Designing a helical minibinder for a Chloroflexota metal-sensitive regulator

This site asks a binder to handle two kinds of chemistry at once. Its helices expose greasy leucines, valines and phenylalanines that favor burial, right beside glutamates and arginines that need water or a polar partner. The target is a metal-sensitive transcriptional regulator from an unclassified Chloroflexota bacterium, possibly just one domain of it.

Target sequence: MKPGTKKDVAARLRSIAGHLKAVERMVDEDKYCVDVLKQTMAIEKALERVDAMILGSHLETCVADAFREGRAEKTVQELAEIFSTARK

Starting binder, 72 residues: MNEYALERLERKLEIHKEHIEKLKKVYQKVMKESEDKSEEEKERIRDMYGLLKALFDKVPKEMEEDVEEALQ

This is the structural model for those sequences.
């Protein structure tokens, strides 16, 4: 992962962890379920962005190296598995 | 809730378009770096891009089909 991207991803994950802790407190305090769901959906959206940044970095680093070195089969298979999992 | 599923699909499609463009840029950069390599090496890089592009190009339609099926 590129160093600048690593720093940004780590910061976003720290923010998500704090958000998740806040949602845990909402559950402990018996907040309205729809309000809790709205928060968990916002966390999901934040994680989608993190996933996108990680995959983007993978393309710029590991996949670029795979092009240079001719490692097609493993790279294609890994990405196919990622896309199959992400669809579900 | 259907509105949430459609908005989620739209976000995923936009993110995937970003990745398609990034893949293309990475490929173009590597090919430019490889101008002085053998034709055989350049052909392997082109073949790999062809496989990856075919894989990436299938994903948007599959995402749309999955959401359409789930909403039925």
């Amino acid at each position: 992962m590129k160093p600048g991207t690593k720093k940004d991803v780590a910061a976003r994950l720290r923010s998500i962890a704090g958000h998740l802790k806040a949602v845990e407190r909402m559950v402990d305090e018996d907040k309205y379920c729809v309000d809790v769901l709205k928060q968990t959906m916002a966390i999901e959206k934040a994680l989608e962005r993190v996933d996108a940044m990680i995959l983007g970095s993978h393309l710029e680093t590991c996949v670029a190296d795979a092009f240079r070195e001719g490692r097609a089969e493993k790279t294609v298979q890994e990405l196919a598995e990622i896309f199959s999992t992400a669809r579900k | 809730m259907n509105e949430y599923a459609l908005e989620r699909l739209e976000r995923k499609l936009e993110i995937h378009k970003e990745h398609i463009e990034k893949l293309k840029k990475v490929y173009q950069k590597v090919m430019k770096e490889s101008e002085d390599k053998s034709e055989e090496e350049k052909e392997r890089i082109r073949d790999m891009y062809g496989l990856l592009k075919a894989l990436f190009d299938k994903v948007p339609k599959e995402m749309e089909e999955d959401v359409e099926e789930a909403l039925q």

The binder lays two helices against the site. Each trial mutates the current lead, initially the starting binder, and is compared with it. All structures and outcomes here are computed predictions about the interface, not measurements.

Trial 1. Problem: Do glutamate 33 to aspartate, tyrosine 49 to leucine and aspartate 66 to glutamate make this a weaker binder? Solution: Yes, far weaker in the prediction. Originally, Glu33 and Asp66 form salt bridges with the target's Arg68 and Arg87, while Tyr49 rests on its Phe67. The swaps preserve charge but alter reach and remove an aromatic ring. No reliable bound structure emerges to show which matters.

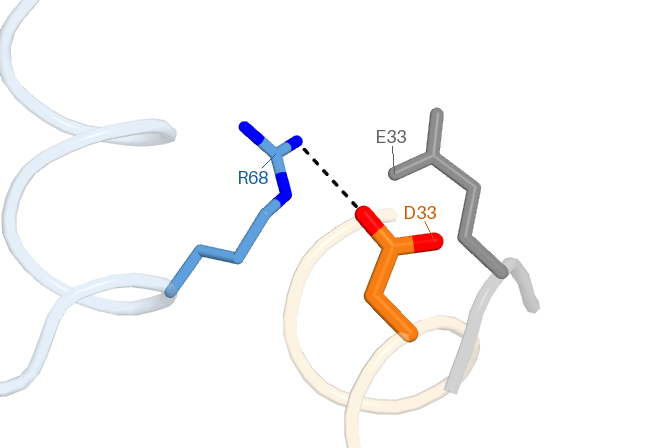
Glutamate 33 to aspartate near target Arg68, with the old side chain gray, the new one orange and target residues blue. Dashes in these pictures mark polar contacts in a single prediction; the discussion ignores those that don't recur across predictions.

Trial 2. Problem: Should I worry that histidine 16 to glutamate, glutamate 33 to tyrosine and isoleucine 45 to phenylalanine might wreck binding? Solution: Yes, binding is predicted to worsen greatly. His16 and Ile45 originally touch the target's Phe83 and Phe67. The variant cannot be placed confidently, but putting charge beside one ring, crowding the other and removing the partner of target Arg68 could each hurt.

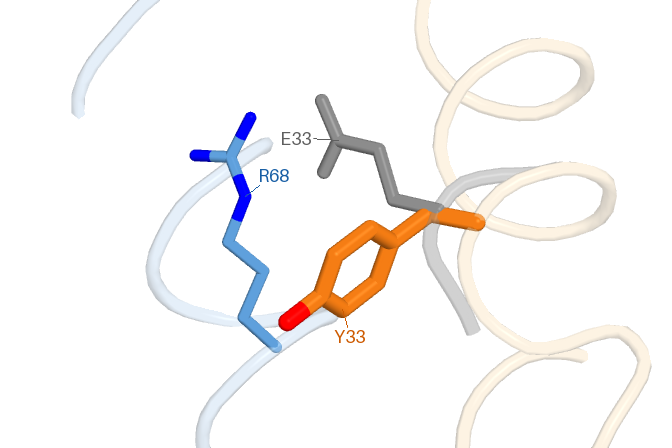
Glutamate 33 to tyrosine near target Arg68, overlaid on the earlier design's pose.

Trial 3. Problem: Do lysine 22 to glycine, isoleucine 45 to leucine and glutamate 62 to glutamine strengthen binding? Solution: No, predicted binding gets much weaker, and the pose is uncertain. In the lead, Lys22 lies across target Gly56 and Leu59 and pairs with Glu60. Glycine offers no side chain and tends to loosen helices. Leu45 changes the shape facing target Phe67, and neutral Gln62 cannot keep the salt bridge to target Arg87.

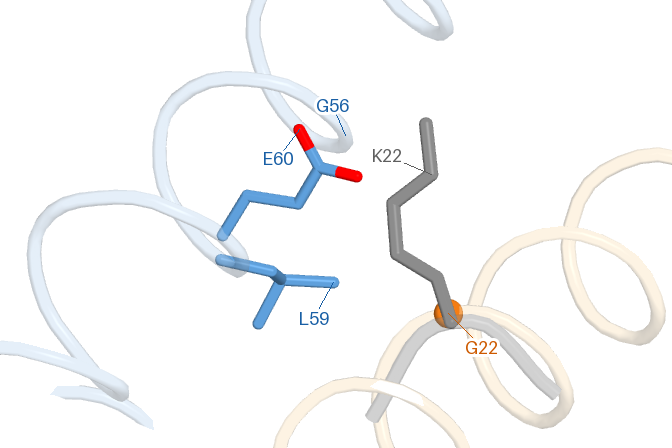
Lysine 22 to glycine near target Gly56, Leu59 and Glu60.

Trial 4. Problem: Are leucine 52 to valine, valine 59 to alanine and glutamate 62 to glutamine positive, negative or null for affinity? Solution: Strongly negative, by prediction. Position 52 trades the target's Phe67 and Val76 for its Leu79. Ala59 loses hold of target Phe83, and Gln62 of target Arg87, so this stretch of the binder's second helix probably grips less well.

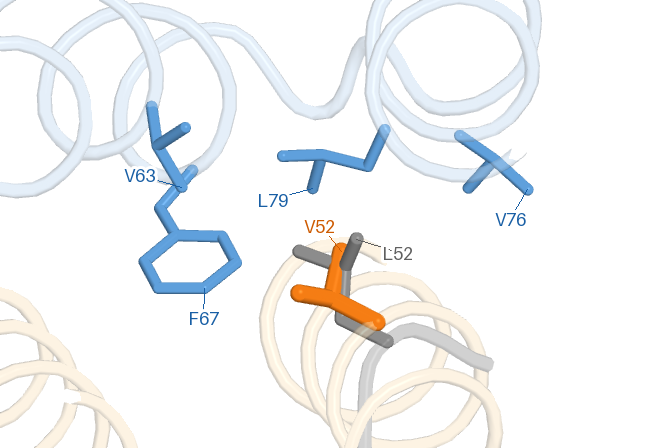
Leucine 52 to valine among target Val63, Phe67, Val76 and Leu79.

Trial 5. Problem: Do arginine 8 to leucine and histidine 19 to lysine weaken the binder? Solution: Yes, the modelled loss is large. In the lead, Arg8 pairs with target Glu44 and Glu48. His19 hydrogen-bonds to the backbone of target Ala52 and nestles against Leu55 and Leu59. Leucine cannot form salt bridges, and lysine may suit that greasy niche poorly, though no dependable pose is available to check.

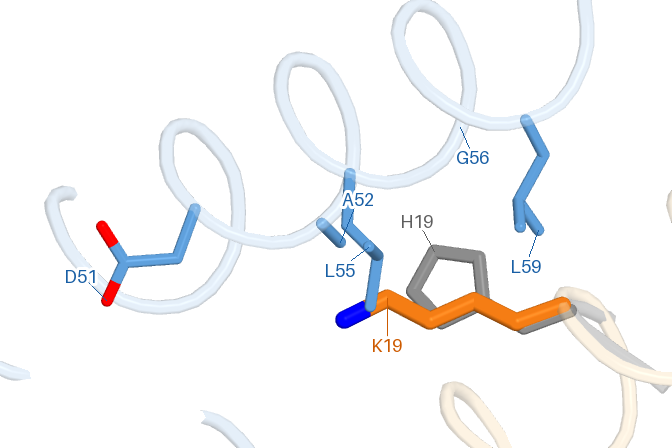
Histidine 19 to lysine near target Ala52, Leu55 and Leu59, overlaid on the earlier design's pose.

Trial 6. Problem: Could glutamate 33 to aspartate and methionine 48 to arginine spoil binding? Solution: They are predicted to worsen it. Asp33 keeps the salt bridge to target Arg68. Arg48 gains a hydrogen bond to the backbone of target Phe67 but gives up methionine's packing on Ala66, Arg71 and Thr75. Its positive charge may also be unwelcome near the target's arginines.

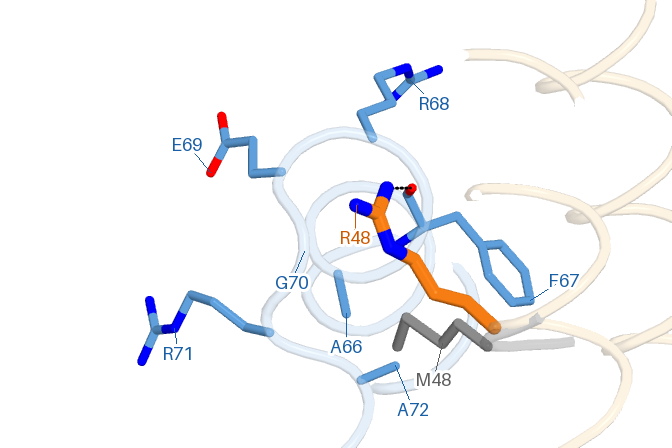
Methionine 48 to arginine beside target Phe67, Gly70, Arg71 and Ala72.

Trial 7. Problem: Do valine 30 to glycine and methionine 48 to serine tighten binding? Solution: No, computed binding falls sharply. Gly30 abandons valine's contacts with target Phe67 and Arg68, and Ser48 retains only Phe67 from methionine's broad footprint. The binder's Glu33 also loses its salt bridge. New packing on target Val63 apparently cannot compensate.

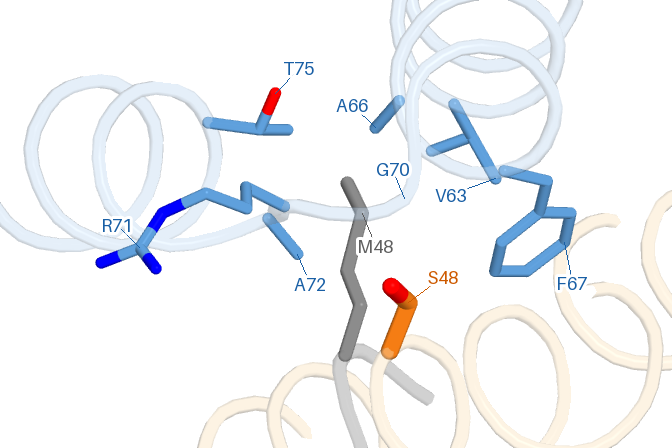
Methionine 48 to serine near target Phe67, Gly70 and Arg71.

Trial 8. Problem: How do lysine 22 to tyrosine and leucine 52 to valine rate for affinity? Solution: Very negative, most likely, with no trustworthy modelled pose. Tyrosine cannot reproduce lysine's salt bridge with target Glu60 and may be too bulky over Gly56. Valine has less reach than the leucine that spans target Phe67 and Val76.

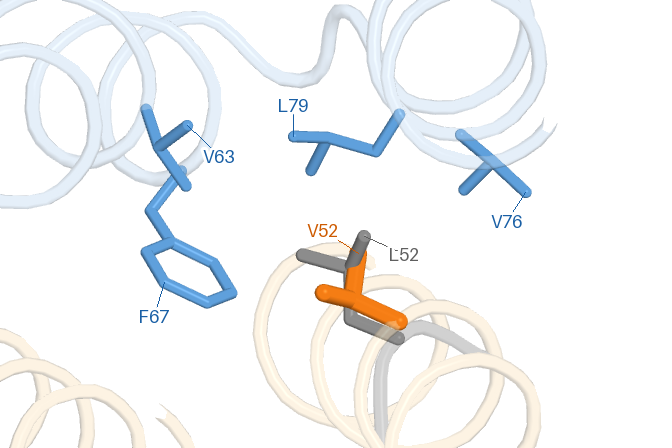
Leucine 52 to valine near target Phe67 and Val76, overlaid on the earlier design's pose.

Trial 9. Problem: Do isoleucine 15 to phenylalanine, leucine 51 to isoleucine and leucine 55 to methionine make a weaker binder? Solution: Yes, a far weaker one is predicted. In the lead, Ile15 covers target Ala52, Leu51 grazes Val76, and Leu55 sits against Leu79, Ala80 and Phe83. All the replacements are hydrophobic, so shape may be the trouble, but the pose is too uncertain to tell.

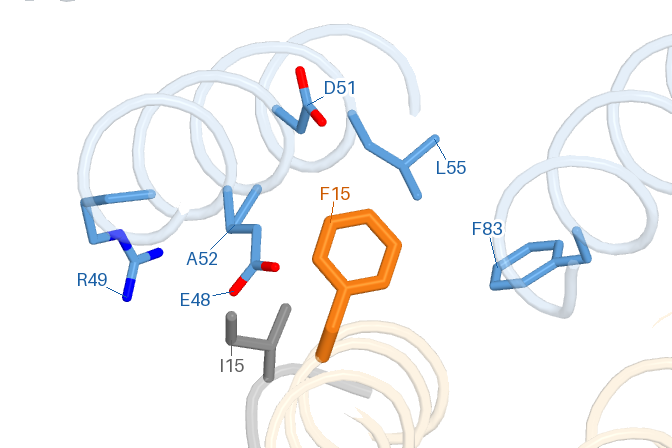
Isoleucine 15 to phenylalanine near target Glu48, Arg49 and Ala52.

Trial 10. Problem: Should I worry about lysine 22 to leucine, methionine 48 to serine and leucine 52 to valine? Solution: No, they are predicted to enhance binding. Leu22 forfeits a salt bridge but still covers target Gly56, Leu59 and Glu60, now with a wholly nonpolar side chain. Ser48 packs less widely than methionine but hydrogen-bonds to the backbone of the target loop at Gly70 and Arg71. Val52 stays on target Phe67 and releases Val76, which the binder's Leu55 picks up. Ser48 and Val52 both appear in earlier losing variants, so the combination seems to matter. All three mutations carry into the new lead.

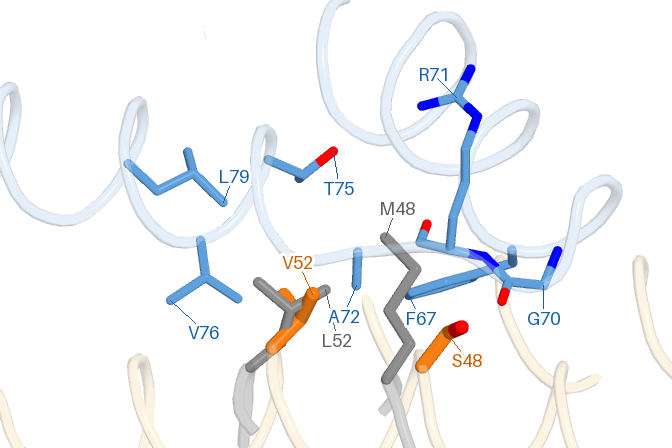
Methionine 48 to serine and leucine 52 to valine beside target Phe67, Gly70, Arg71 and Val76.

Trial 11. Problem: Do serine 48 to glutamate and leucine 55 to tryptophan strengthen binding? Solution: No, it is expected to get much weaker. Glu48 on the binder shifts the backbone hydrogen bonds to target Arg71 and Ala72, while Trp55 touches the same residues as leucine. Elsewhere, Leu22 loses target Leu59 and Val30 loses target Ala64, suggesting that the added bulk displaces the first helix.

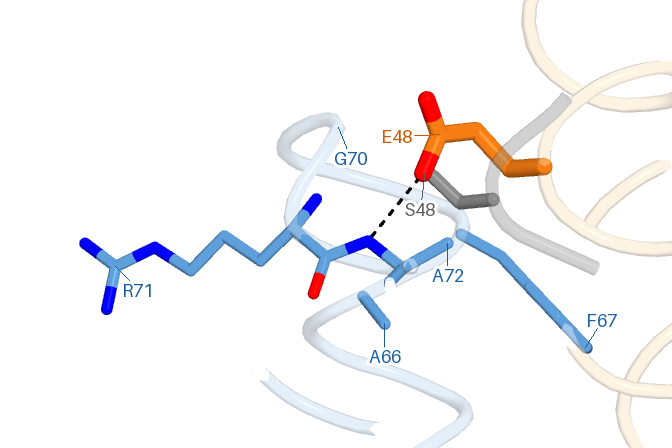
Serine 48 to glutamate beside target Gly70, Arg71 and Ala72.

Trial 12. Problem: Are valine 30 to glutamate and tyrosine 49 to phenylalanine positive, negative or null? Solution: The predicted effect is strongly negative. Phe49 still meets target Phe67. Glu30 pairs with target Arg68, but the binder's Glu33 loses that same partner, and valine's packing on target Ala64 disappears. The likely result is a charge on a greasy patch with no net salt bridge gained.

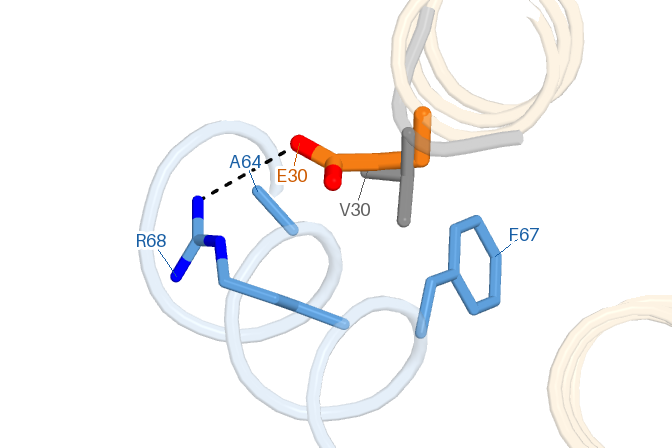
Valine 30 to glutamate beside target Ala64, Phe67 and Arg68.

Trial 13. Problem: Do isoleucine 15 to tyrosine and leucine 55 to lysine weaken the binder? Solution: No, predicted binding is about unchanged. Tyr15 extends from target Ala52 onto Glu48 and Arg49, while Lys55 keeps target Val76 but leaves Leu79, Ala80 and Phe83. Gains and losses may cancel. The current lead stays.

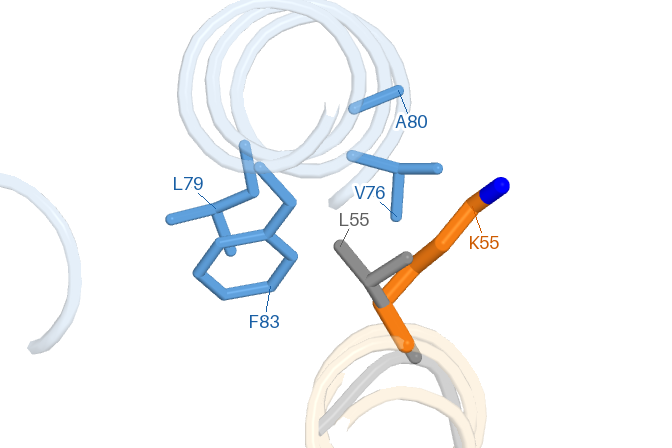
Leucine 55 to lysine near target Val76, Leu79, Ala80 and Phe83.

Trial 14. Problem: Might lysine 12 to leucine and lysine 24 to histidine wreck binding? Solution: No, the model expects an improvement. Lys12 only skims target Glu48 and Ala86, whereas Leu12 packs against Glu48, plausibly along its carbon stem. Position 24 has no stable target contact before or after. The new packing offers an explanation, but neither mutation is tested alone. Both join the current lead.

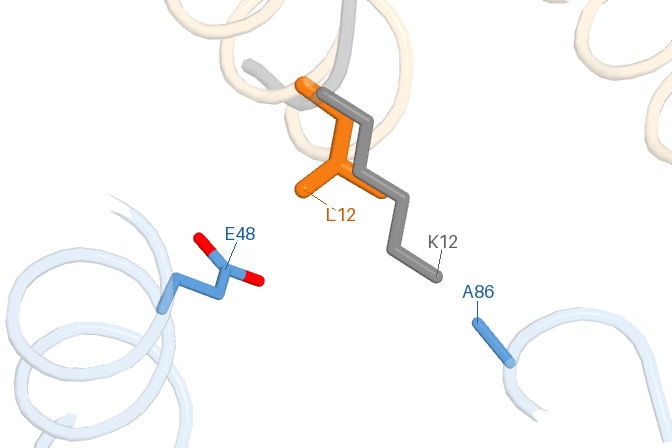
Lysine 12 to leucine near target Glu48 and Ala86.

Trial 15. Problem: Do isoleucine 45 to serine and serine 48 to glutamine strengthen binding? Solution: No, predicted binding weakens. Ser45 replaces packing on target Phe67 with a hydrogen bond to its backbone, and Gln48 moves the loop hydrogen bonds from target Gly70 and Arg71 to Arg71 and Ala72. The new polar contacts may not repay the lost hydrophobic cover.

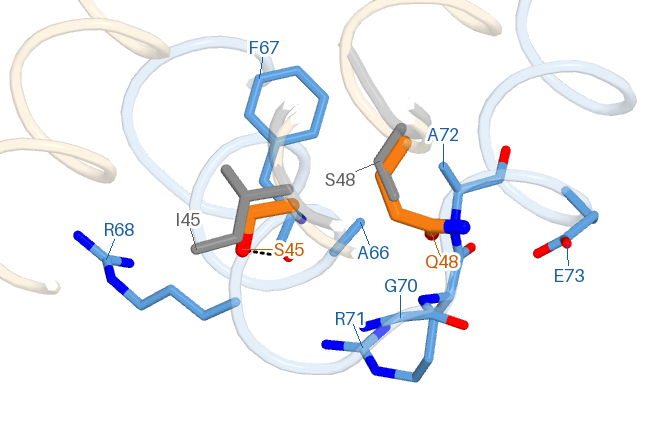
Serine 48 to glutamine and isoleucine 45 to serine beside target Phe67, Gly70, Arg71 and Ala72.

Trial 16. Problem: How do arginine 8 to phenylalanine, tyrosine 27 to arginine and valine 52 to serine rate for affinity? Solution: Heavily negative in the prediction, with no convincing pose. Phenylalanine cannot replace Arg8's salt bridge to target Glu48. Val52 packs on target Phe67 and Tyr27 brushes it, so their polar replacements probably suit that ring poorly.

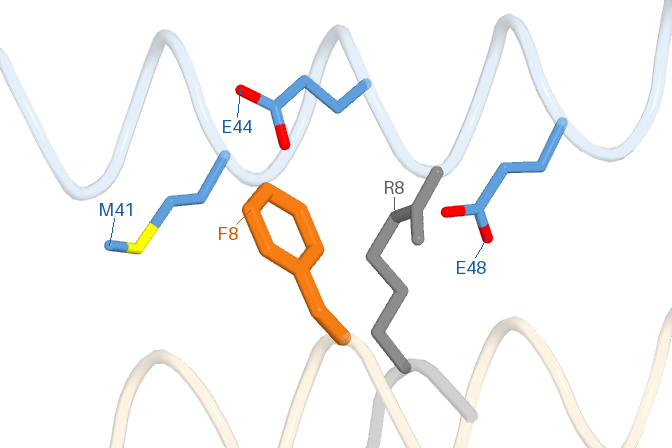
Arginine 8 to phenylalanine near target Met41, Glu44 and Glu48, overlaid on the earlier design's pose.

Trial 17. Problem: Do leucine 22 to lysine and serine 48 to phenylalanine make a weaker binder? Solution: Yes, much weaker as modelled. Lys22 regains the salt bridge to target Glu60 but misses Leu59. Phe48 packs broadly, as methionine does in the starting binder, yet loses serine's hydrogen bonds. Its ring may prop the interface open, since Val52 leaves target Phe67 and Leu55 leaves target Val76.

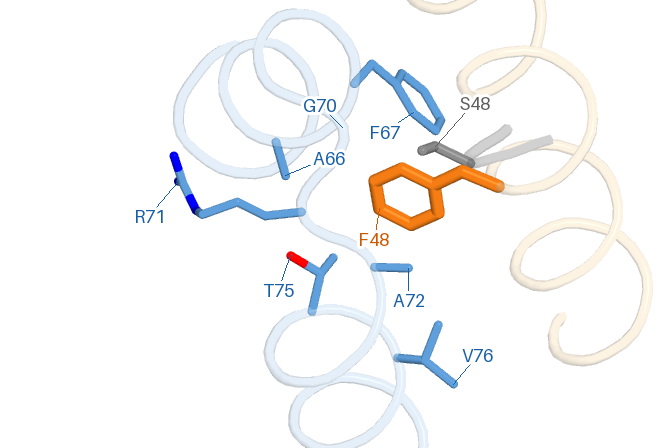
Serine 48 to phenylalanine beside target Ala66, Phe67, Arg71, Ala72 and Thr75.

Trial 18. Problem: Should I worry about arginine 8 to alanine, isoleucine 15 to leucine and glutamate 62 to aspartate? Solution: Yes, binding is predicted to worsen. Leu15 still covers target Ala52, and Asp62 still pairs with target Arg87. Ala8 loses the salt bridge to target Glu48, a plausible cost, as is the binder's Lys58 now sitting near the like-charged target Arg87.

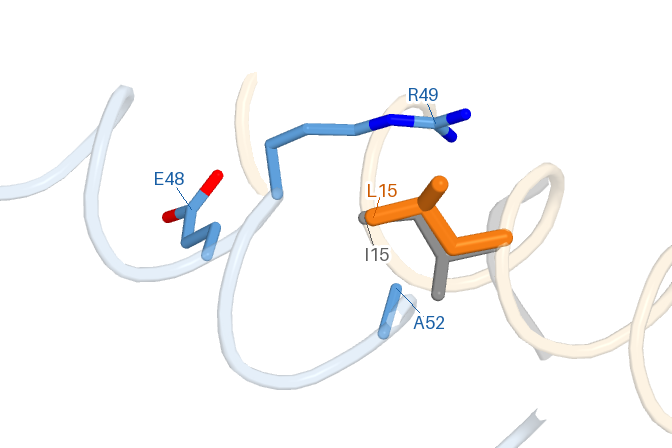
Isoleucine 15 to leucine near target Glu48, Arg49 and Ala52.

The best design overall comes from trial 14 and carries Leu12, Leu22, His24, Ser48 and Val52. Its interface is modelled confidently, and it is predicted to bind far better than the starting binder.

Final sequence: MNEYALERLERLLEIHKEHIELLHKVYQKVMKESEDKSEEEKERIRDSYGLVKALFDKVPKEMEEDVEEALQ

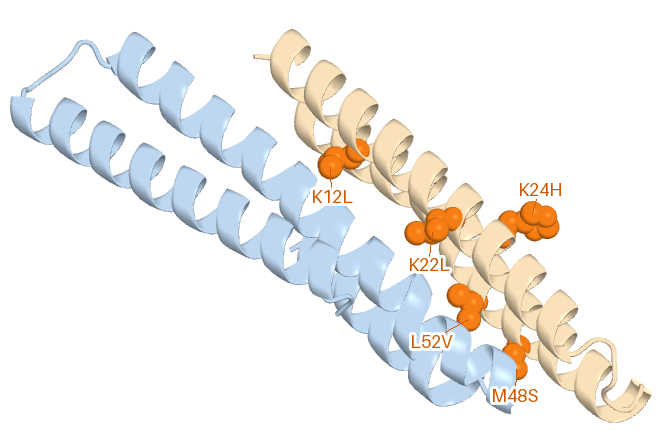
The final complex, with the target pale blue, the binder pale orange and side chains that differ from the start as orange spheres.

So what does this target want? The predictions favor a close-fitting hydrophobic center. The binder's Leu23, Val26, Val30, Ile45, Tyr49 and Val52 surround target Phe67, while its Leu55, Phe56 and Val59 cover the patch around target Leu79 and Phe83. Binder position 55 has some latitude, accepting lysine alongside Tyr15. The favored combination also has leucines at binder positions 12 and 22, and a small serine at 48 that hydrogen-bonds to the target's loop. The binder's His19 supplies both packing and a backbone hydrogen bond.

Around that center, the predictions favor complementary charges: binder Arg8 and Arg11 for target Glu48, binder Glu18 for target Arg49, binder Glu33 for target Arg68, and binder Glu62 and Asp66 for target Arg87.

They disfavor variants that remove the binder's Arg8, put glycine at 22 or 30, enlarge Ser48, or swap the hydrophobic residues around target Phe67 for polar ones. Because every trial changes several residues, these preferences are best read as patterns across combinations.